# Editing an antibody Fv against an ester cyclase

The target is an ester cyclase from Actinomycetes, or possibly one domain of it.

Target sequence: MGASDLSDRYRTYISRCNARRFDELREFVAPDVVASETAEGIDNYIAGIEAVVTGFADYRWDLQHLLVDGTWIAARLLGSGTHTGPFRGIAATGRAVRVQELAMYRTEGGMITRCWGDLGATLRDELVSGDGSRGRSTLRG

Starting Fv: VH: QVQLVQSGAEVKKPGASVKVSCKAFGYTFTDALLHWVRQAPGQGLEWVGWIIDSEGKTNYAQKFQGRVTMTRDTSISTAYMELSRLRSDDTAVYYCARIRLGWFDEDIWGQGTMVTVSS VL: DIQMTQSPSSVSASVGDRVTIACRASESVDDFLNWYQQRPGKAPQLLIYAADNLQSGVPSRFSGSGSGTDFTLTINSLQPEDFATYYCQQNKDGRLTFGGGTKLEIK

The predicted pose of the binder on its target:
């Protein structure tokens, strides 16, 4: 799988997330995927993404930078949404979140088998942060 | 092209109720917030509250709690704000609005509905 | 609720001047602050979102700055069409609060 083909597949994967076409993620993500924030397997991986849009129904992923090296993908994304549903034990508040996501992926045969990212934790931290001077870091902090 | 079109001006007596409508054109249903904001003549902008979905999730400014009810009818893409037990100081232009909160949302205001409360 | 204090309440200035308008929050709103322009008889129009991001279609003579509790709207090289009232608005806590407004009058 060439770097330009993997890059195109990743851009399509992000497009499917933004379109809420979560069943189609099975074309891009391996059945036995392991992610840092979810239990193993594609169903748990998809449920993790679904939880984000359940909490933030208008959430969007905006791909800023994409690096591909062999079977590795590194991506920087900007995200924003409005807290209109339950998320990680927090009932809807109407608050906006604006975050940066740095994610790394390993692929095999063009399929994501590993994902390193902490978007869920970052979003929860944004909802509970009370430190106005520096509490809104755009990085996981 | 997205628009919010509101119902026409209303004249009411103290103690009555008013129901203002806000119809969305040019987009399909979303789970974004629809805000209501009012402005008394010669005064600033004042938030009334928001509504997010058909299950009735709302949030009202404390000043209006117990007097305002926000609803919507998704079949006709229309939201409503009803204010009861009207007083003369409720005289204002009432706006519905989508407020830009993040990178990707739009900021869209209705044209406003003048509600006059006089005896 | 978070209070937004806006100053001055009015300002008179000439075409070509630089005008600044201040907005102070009673507690940190991080960068969840918008600036609006309202012409007489019209709905408010967004100028600046997230403290310092210029809304599409807004002239570059408008800029926003600040974070936390202290924010500024700046209009460089004031034009006749800038005669309007300006409002800041926070949305940190999921509830909107507006400043009292600044009426800009052109001499």
């Amino acid at each position: 799988m060439g770097a330009s083909d993997l890059s195109d597949r990743y851009r399509t994967y992000i497009s499917r997330c933004n379109a809420r076409r979560f069943d189609e993620l099975r074309e891009f993500v391996a059945p036995d995927v392991v992610a840092s924030e979810t239990a193993e397997g594609i169903d748990n991986y998809i449920a993790g993404i679904e939880a984000v849009v359940t909490g933030f129904a208008d959430y969007r992923w905006d791909l800023q930078h994409l690096l591909v090296d062999g079977t590795w993908i590194a991506a920087r994304l900007l995200g924003s949404g409005t807290h209109t549903g339950p998320f990680r034990g927090i009932a809807a508040t109407g608050r906006a979140v604006r975050v940066q996501e740095l994610a790394m992926y390993r692929t095999e045969g063009g399929m994501i088998t590993r994902c390193w990212g902490d978007l869920g934790a970052t979003l929860r931290d944004e909802l509970v942060s009370g430190d106005g001077s520096r509490g809104r870091s755009t990085l996981r902090g | 092209q997205v628009q919010l079109v509101q119902s026409g001006a209303e004249v009411k007596k103290p103690g009555a109720s008013v129901k203002v409508s806000c119809k969305a054109f040019g987009y399909t249903f979303t789970d974004a917030l629809l805000h209501w904001v009012r402005q008394a003549p010669g005064q600033g902008l004042e938030w009334v509250g928001w509504i997010i979905d058909s299950e009735g999730k709302t949030n009202y400014a404390q000043k209006f709690q117990g007097r305002v009810t926000m609803t919507r009818d998704t079949s006709i893409s229309t939201a409503y704000m009803e204010l009861s037990r009207l007083r003369s100081d409720d005289t204002a232009v009432y706006y519905c609005a989508r407020i830009r909160l993040g990178w990707f949302d739009e900021d869209i205001w209705g044209q406003g509905t003048m509600v006059t409360v006089s005896s | 609720d978070i209070q937004m204090t806006q100053s001055p309440s009015s300002v008179s200035a000439s075409v070509g001047d630089r005008v600044t308008i201040a907005c102070r929050a009673s507690e940190s709103v991080d960068d969840f602050l918008n600036w609006y322009q309202q012409r007489p008889g019209k709905a408010p129009q967004l100028l600046i979102y997230a403290a310092d991001n210029l809304q599409s279609g807004v002239p570059s003579r408008f800029s926003g700055s600040g974070s936390g509790t202290d924010f500024t709207l700046t209009i460089n090289s004031l034009q006749p069409e800038d005669f309007a009232t300006y409002y800041c608005q926070q949305n940190k806590d999921g509830r909107l609060t507006f400043g009292g407004g600044t009426k800009l009058e052109i001499k």

The site spans target strands carrying R60, D62, L78 to T82 and G94 to R98, along with loop residues such as A57, D58 and T84. Heavy-chain CDR-H3 lies across the strands, while light-chain CDR-L1 meets target A96 and R98. Numbering runs sequentially along each chain.

All structures and outcomes here come from computational prediction, not from experiment. Each round makes one edit to the incumbent, the best design so far.

## Round 1: light-chain F32S

Serine replaces light-chain F32, whose ring rests against target A96 and R98. Predicted binding is weaker, and the starting design stays. The variant cannot be placed reliably on the target, which suggests that the ring helps seat the light chain.

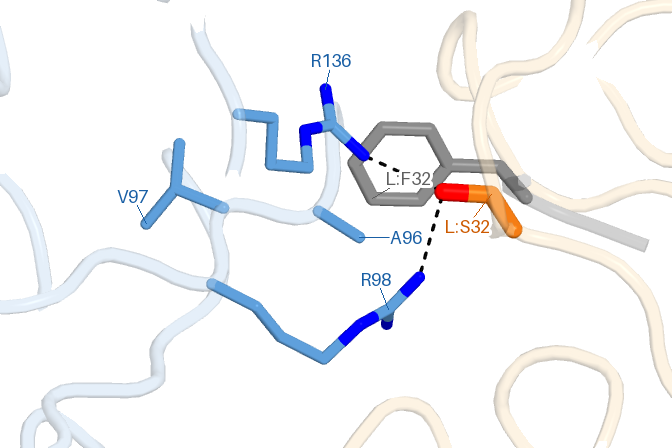
Light-chain F32S near target A96, V97 and R98, with the old side chain gray, the new one orange and target residues blue. In every panel, a dashed line is a polar contact in that particular model; the discussion ignores those that don't recur across predictions.

## Round 2: light-chain D30H

Light-chain D30, a CDR-L1 residue with no consistent target contact, becomes histidine. Predicted binding is essentially unchanged, so the edit is dropped. The histidine meets target G132, and light-chain K92 gains a hydrogen bond to the target G130 backbone, apparently to little net effect.

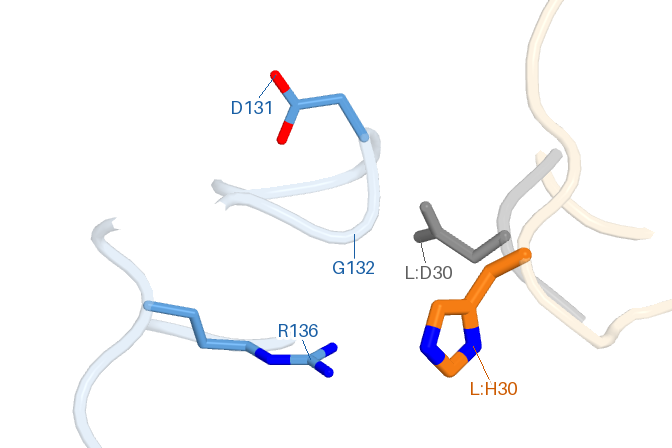
Light-chain D30H near target D131, G132 and R136.

## Round 3: heavy-chain F104S

In CDR-H3, heavy-chain F104 lies against target R60, D62, G79 and S80. Changing it to serine is predicted to strengthen binding greatly, and this variant becomes the incumbent.

The serine hydrogen-bonds to target R60 and touches D62. The Fv also shifts, bringing heavy-chain W50 against target T84 and heavy-chain L101 against target S80. A small polar group probably suits this charged patch better than a bulky ring, and may let its neighbors settle closer.

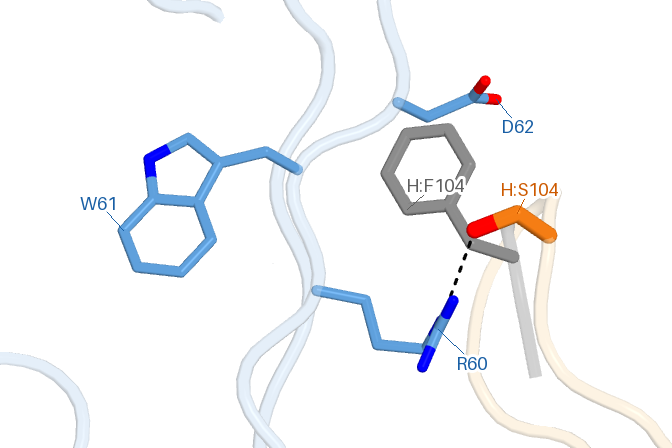
Heavy-chain F104S near target R60, W61 and D62, with the old binder superimposed on the new pose.

## Round 4: light-chain D30H

Histidine again replaces light-chain D30, which now sits near the similarly negative target D131. Predicted binding is much weaker, and the incumbent stands. No dependable pose emerges, so contacts cannot explain why removing an apparent repulsion hurts. Comparison with round 2 shows that an edit's effect depends on the design that receives it.

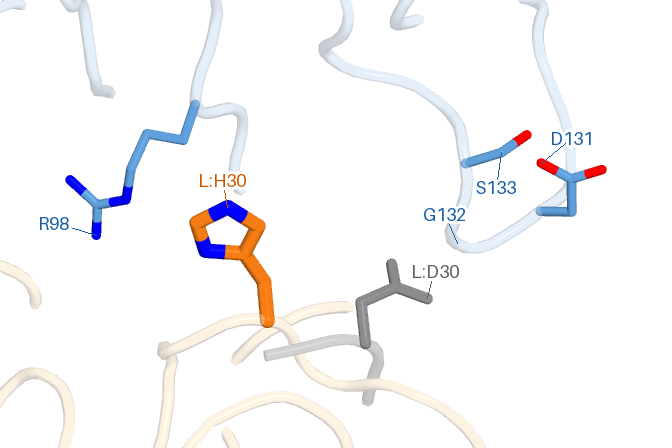
Light-chain D30H near target R98, D131, G132 and S133.

## Round 5: heavy-chain L101V

Heavy-chain L101 in CDR-H3 fits against target S80, G81 and A96, and its backbone hydrogen-bonds to R98. Substituting valine is predicted to weaken binding sharply, so leucine stays.

Valine only grazes target T82, A96 and R98, and the pose moves. Heavy-chain D31 and L33 gain contacts, but heavy-chain W50 and K57 lose theirs with target T84, and heavy-chain W103 leaves target L78. The shorter side chain probably cannot fill the space that leucine occupies.

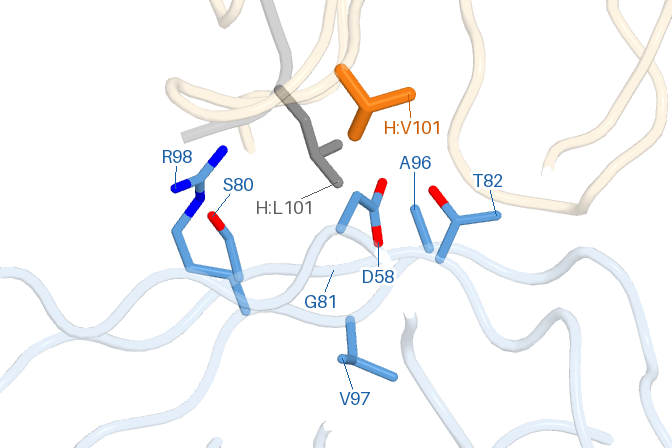
Heavy-chain L101V near target S80, G81, T82, A96 and R98.

## Round 6: light-chain D93M

Light-chain D93 in CDR-L3, which only brushes target G94 and R95, becomes methionine. Predicted binding is improved, and the edit is carried forward.

Methionine lies against target R95, plausibly using the hydrocarbon stretch of the arginine as a nonpolar surface. Elsewhere, heavy-chain W103 reaches target L139 and light-chain D52 forms a salt bridge with target R140, both of which may contribute.

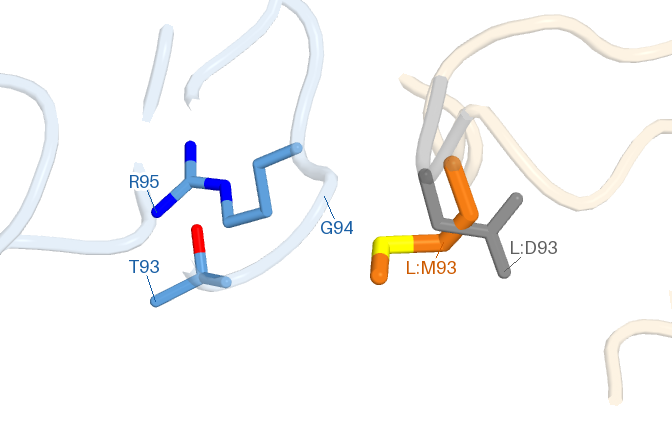
Light-chain D93M near target T93, G94 and R95.

## Round 7: heavy-chain G102L

Leucine replaces heavy-chain G102, a CDR-H3 residue in faint contact with target S80. Predicted binding is greatly reduced, and glycine stays. The variant has no reliable placement. The loop may need glycine's small size or its backbone freedom.

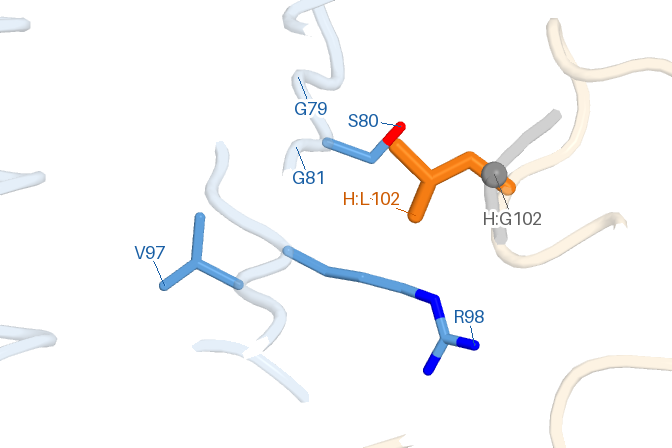
Heavy-chain G102L near target S80, G81 and R98, with the variant superimposed on the earlier design's pose.

## Round 8: heavy-chain G102Y

The same heavy-chain glycine, skimming target S80, now becomes tyrosine. Predicted binding is far weaker, and the incumbent holds. The ring reaches target R98, but heavy-chain L101 loses its contact with target S80. Together with round 7, this suggests that bulk here disturbs the loop's fit, whether aliphatic or aromatic.

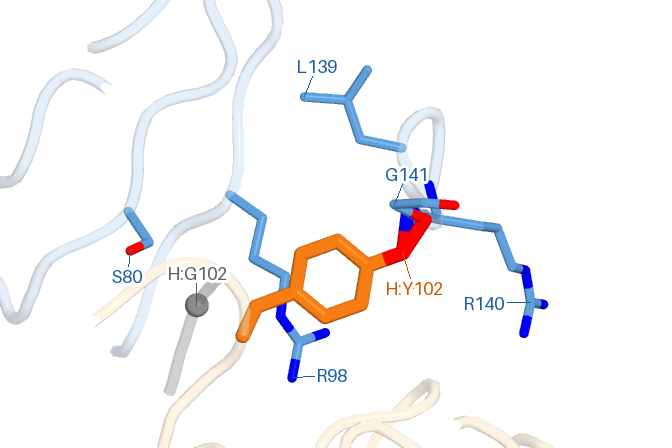
Heavy-chain G102Y near target S80, R98 and L139.

## Round 9: heavy-chain I52V

Heavy-chain I52 in CDR-H2 contacts target A57 and T84. Trimming it to valine leaves predicted binding about the same, and isoleucine is retained. Valine touches the same residues, so the extra carbon seems dispensable.

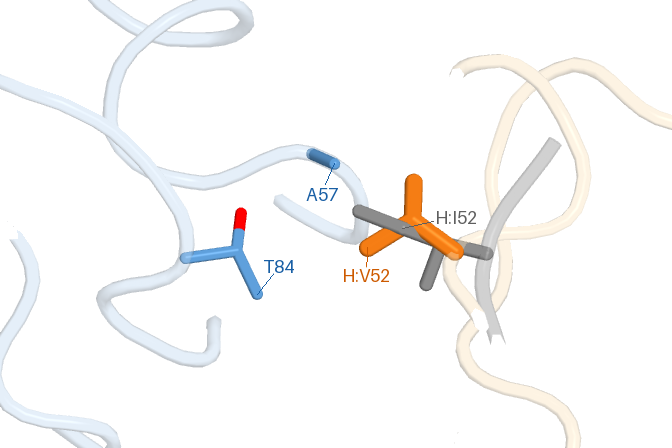
Heavy-chain I52V near target A57 and T84.

## Round 10: light-chain V29I

Light-chain V29 in CDR-L1, with no persistent target contact, becomes isoleucine. Predicted binding is effectively unchanged, and the incumbent stays. Isoleucine also makes no lasting contact, which probably explains the indifference.

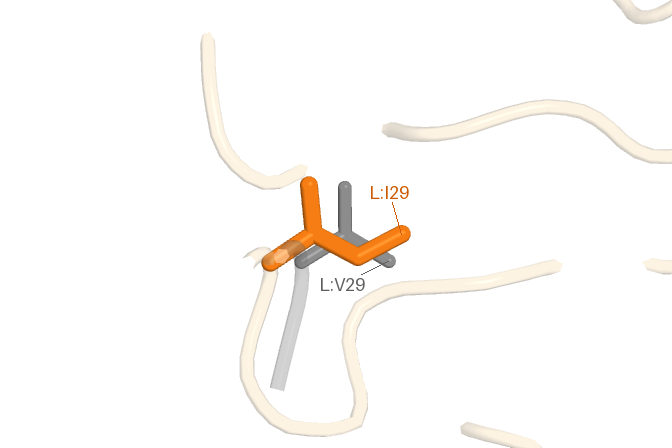
Light-chain V29I, with no target residue near enough to draw.

## Round 11: heavy-chain L33S

Serine replaces heavy-chain L33, which leans on target T82 from CDR-H1. The edit is predicted to weaken binding severely and is discarded.

Serine hydrogen-bonds to target D58, while the backbones of heavy-chain S104 and light-chain D31 gain hydrogen bonds to target D62 and R98, respectively. Polar groups must give up water to form such bonds, so the gains probably fail to repay the lost nonpolar contact.

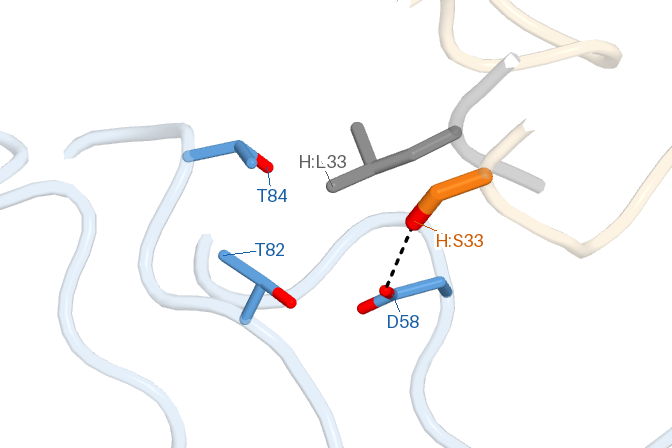
Heavy-chain L33S near target D58, T82 and T84.

## Round 12: heavy-chain D31G

Heavy-chain D31 in CDR-H1, resting against target R20 in the incumbent, becomes glycine. Predicted binding is stronger, making this the new incumbent.

Glycine forms a main-chain hydrogen bond with the backbone of target D58, and the heavy-chain T30 backbone gains one to target R20. Removing the side chain probably lets the loop approach more closely.

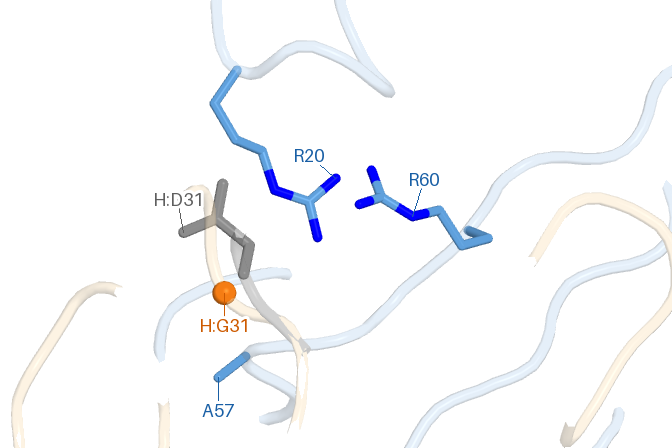
Heavy-chain D31G near target R20, A57 and R60.

## Round 13: heavy-chain W103F

Heavy-chain W103 in CDR-H3 spans target L78, R98 and L139. With phenylalanine in its place, predicted binding is about level, and tryptophan stays. The smaller ring keeps only the contact with target L78, suggesting that this hydrophobic pairing matters most here.

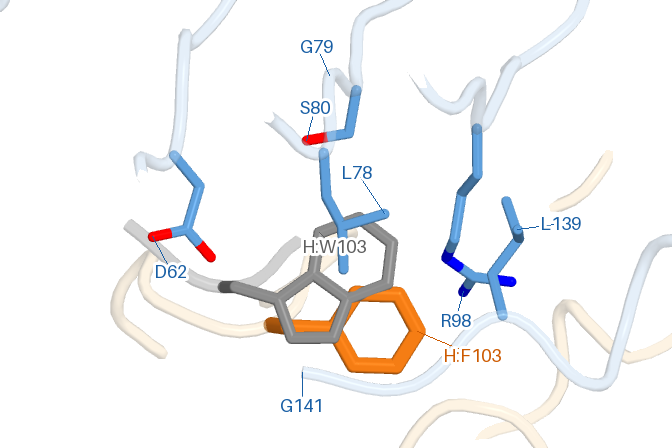
Heavy-chain W103F near target L78, R98 and L139.

## Round 14: heavy-chain G31W

Tryptophan replaces heavy-chain G31, whose backbone hydrogen-bonds to that of target D58. Predicted binding is reduced, so glycine remains. The ring lies against target R20, but the D58 bond disappears, as does the bond from heavy-chain T30 to target R20. Like aspartate, tryptophan seems to obstruct a close backbone approach.

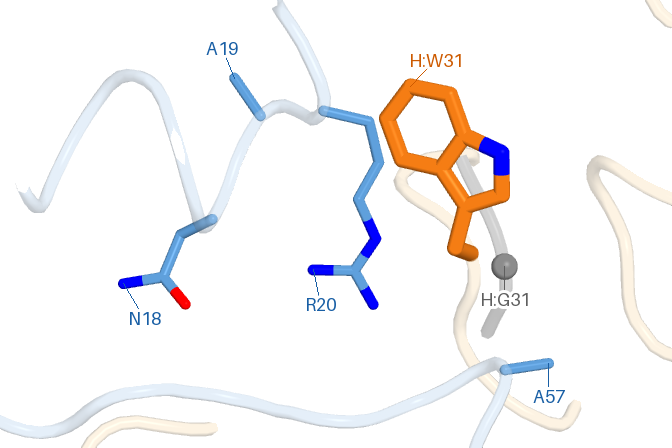
Heavy-chain G31W near target N18, A19, R20 and A57.

## Round 15: light-chain D30S

Light-chain D30, now in glancing contact with target D131 and G132, becomes serine. The edit is predicted to weaken binding and is not kept. Serine just brushes target D131, and heavy-chain W103 loses target L139. Aspartate may help position CDR-L1 in the pose adopted in round 3, but its own contacts do not explain the preference.

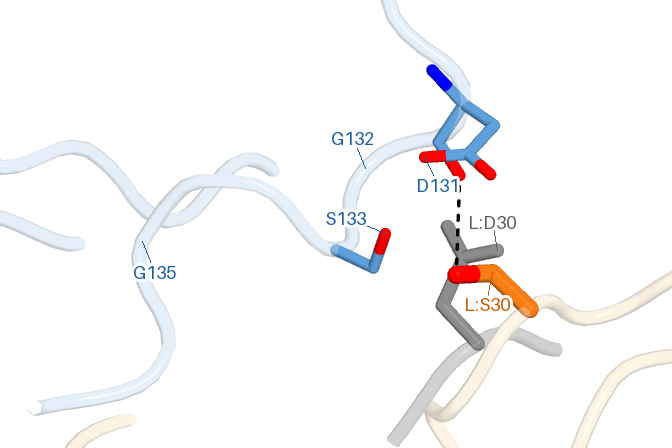
Light-chain D30S near target D131, G132 and S133.

## Round 16: heavy-chain L101T

Threonine replaces heavy-chain L101, which still covers target S80, G81 and A96 and hydrogen-bonds through its backbone to R98. Predicted binding is weaker, and leucine stays.

The backbone bond survives, but the side-chain contacts vanish. Heavy-chain W103 also loses target L139, and light-chain D52 loses its salt bridge to target R140. As with valine, a short, beta-branched residue seems to lack the necessary reach.

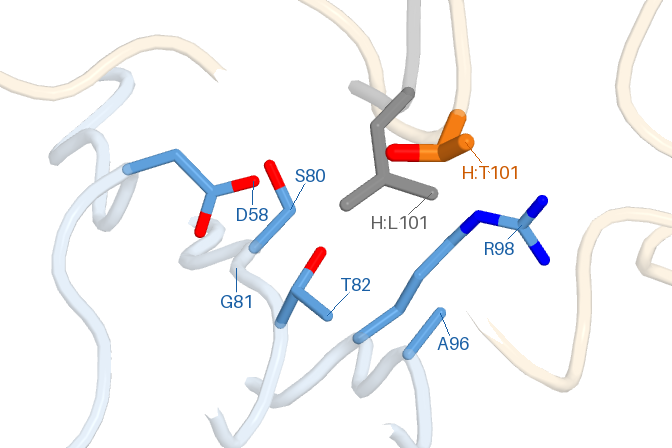
Heavy-chain L101T near target S80, G81, A96 and R98.

## The resulting design

The best design overall carries heavy-chain D31G, heavy-chain F104S and light-chain D93M. Its predicted binding is far stronger than that of the starting Fv, and its interface is modelled with confidence.

Final Fv: VH: QVQLVQSGAEVKKPGASVKVSCKAFGYTFTGALLHWVRQAPGQGLEWVGWIIDSEGKTNYAQKFQGRVTMTRDTSISTAYMELSRLRSDDTAVYYCARIRLGWSDEDIWGQGTMVTVSS VL: DIQMTQSPSSVSASVGDRVTIACRASESVDDFLNWYQQRPGKAPQLLIYAADNLQSGVPSRFSGSGSGTDFTLTINSLQPEDFATYYCQQNKMGRLTFGGGTKLEIK

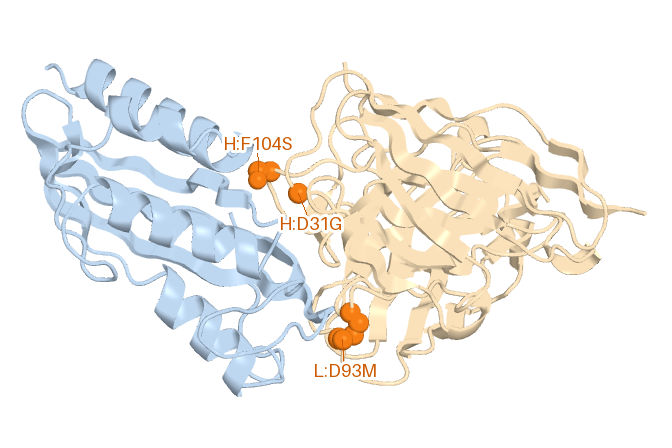
The whole final complex, with the target pale blue, the binder pale orange and side chains that differ from the start as orange spheres.

## What this target wants from a binder

The predictions favor nonpolar side chains over the target's strands: leucine at heavy-chain 101 against S80, G81 and A96, leucine at heavy-chain 33 against T82, and tryptophan or phenylalanine at heavy-chain 103 against L78. Light-chain F32 covers target A96 to R98, and light-chain M93 lies along target R95. The modelled salt bridges from light-chain D31 to target R98 and light-chain D52 to target R140 suggest that acidic partners suit those arginines, although no edit tests them directly.

Small residues are favored where the heavy chain comes close: serine at 104 beside target D62, and glycine at 31 and 102. Conservative changes at heavy-chain 52 and light-chain 29 matter little. The predictions argue against bulk at heavy-chain 31, 102 and 104, against shorter or polar replacements at heavy-chain 33 and 101 or light-chain 32, and against replacing light-chain D30 once heavy-chain S104 is in place.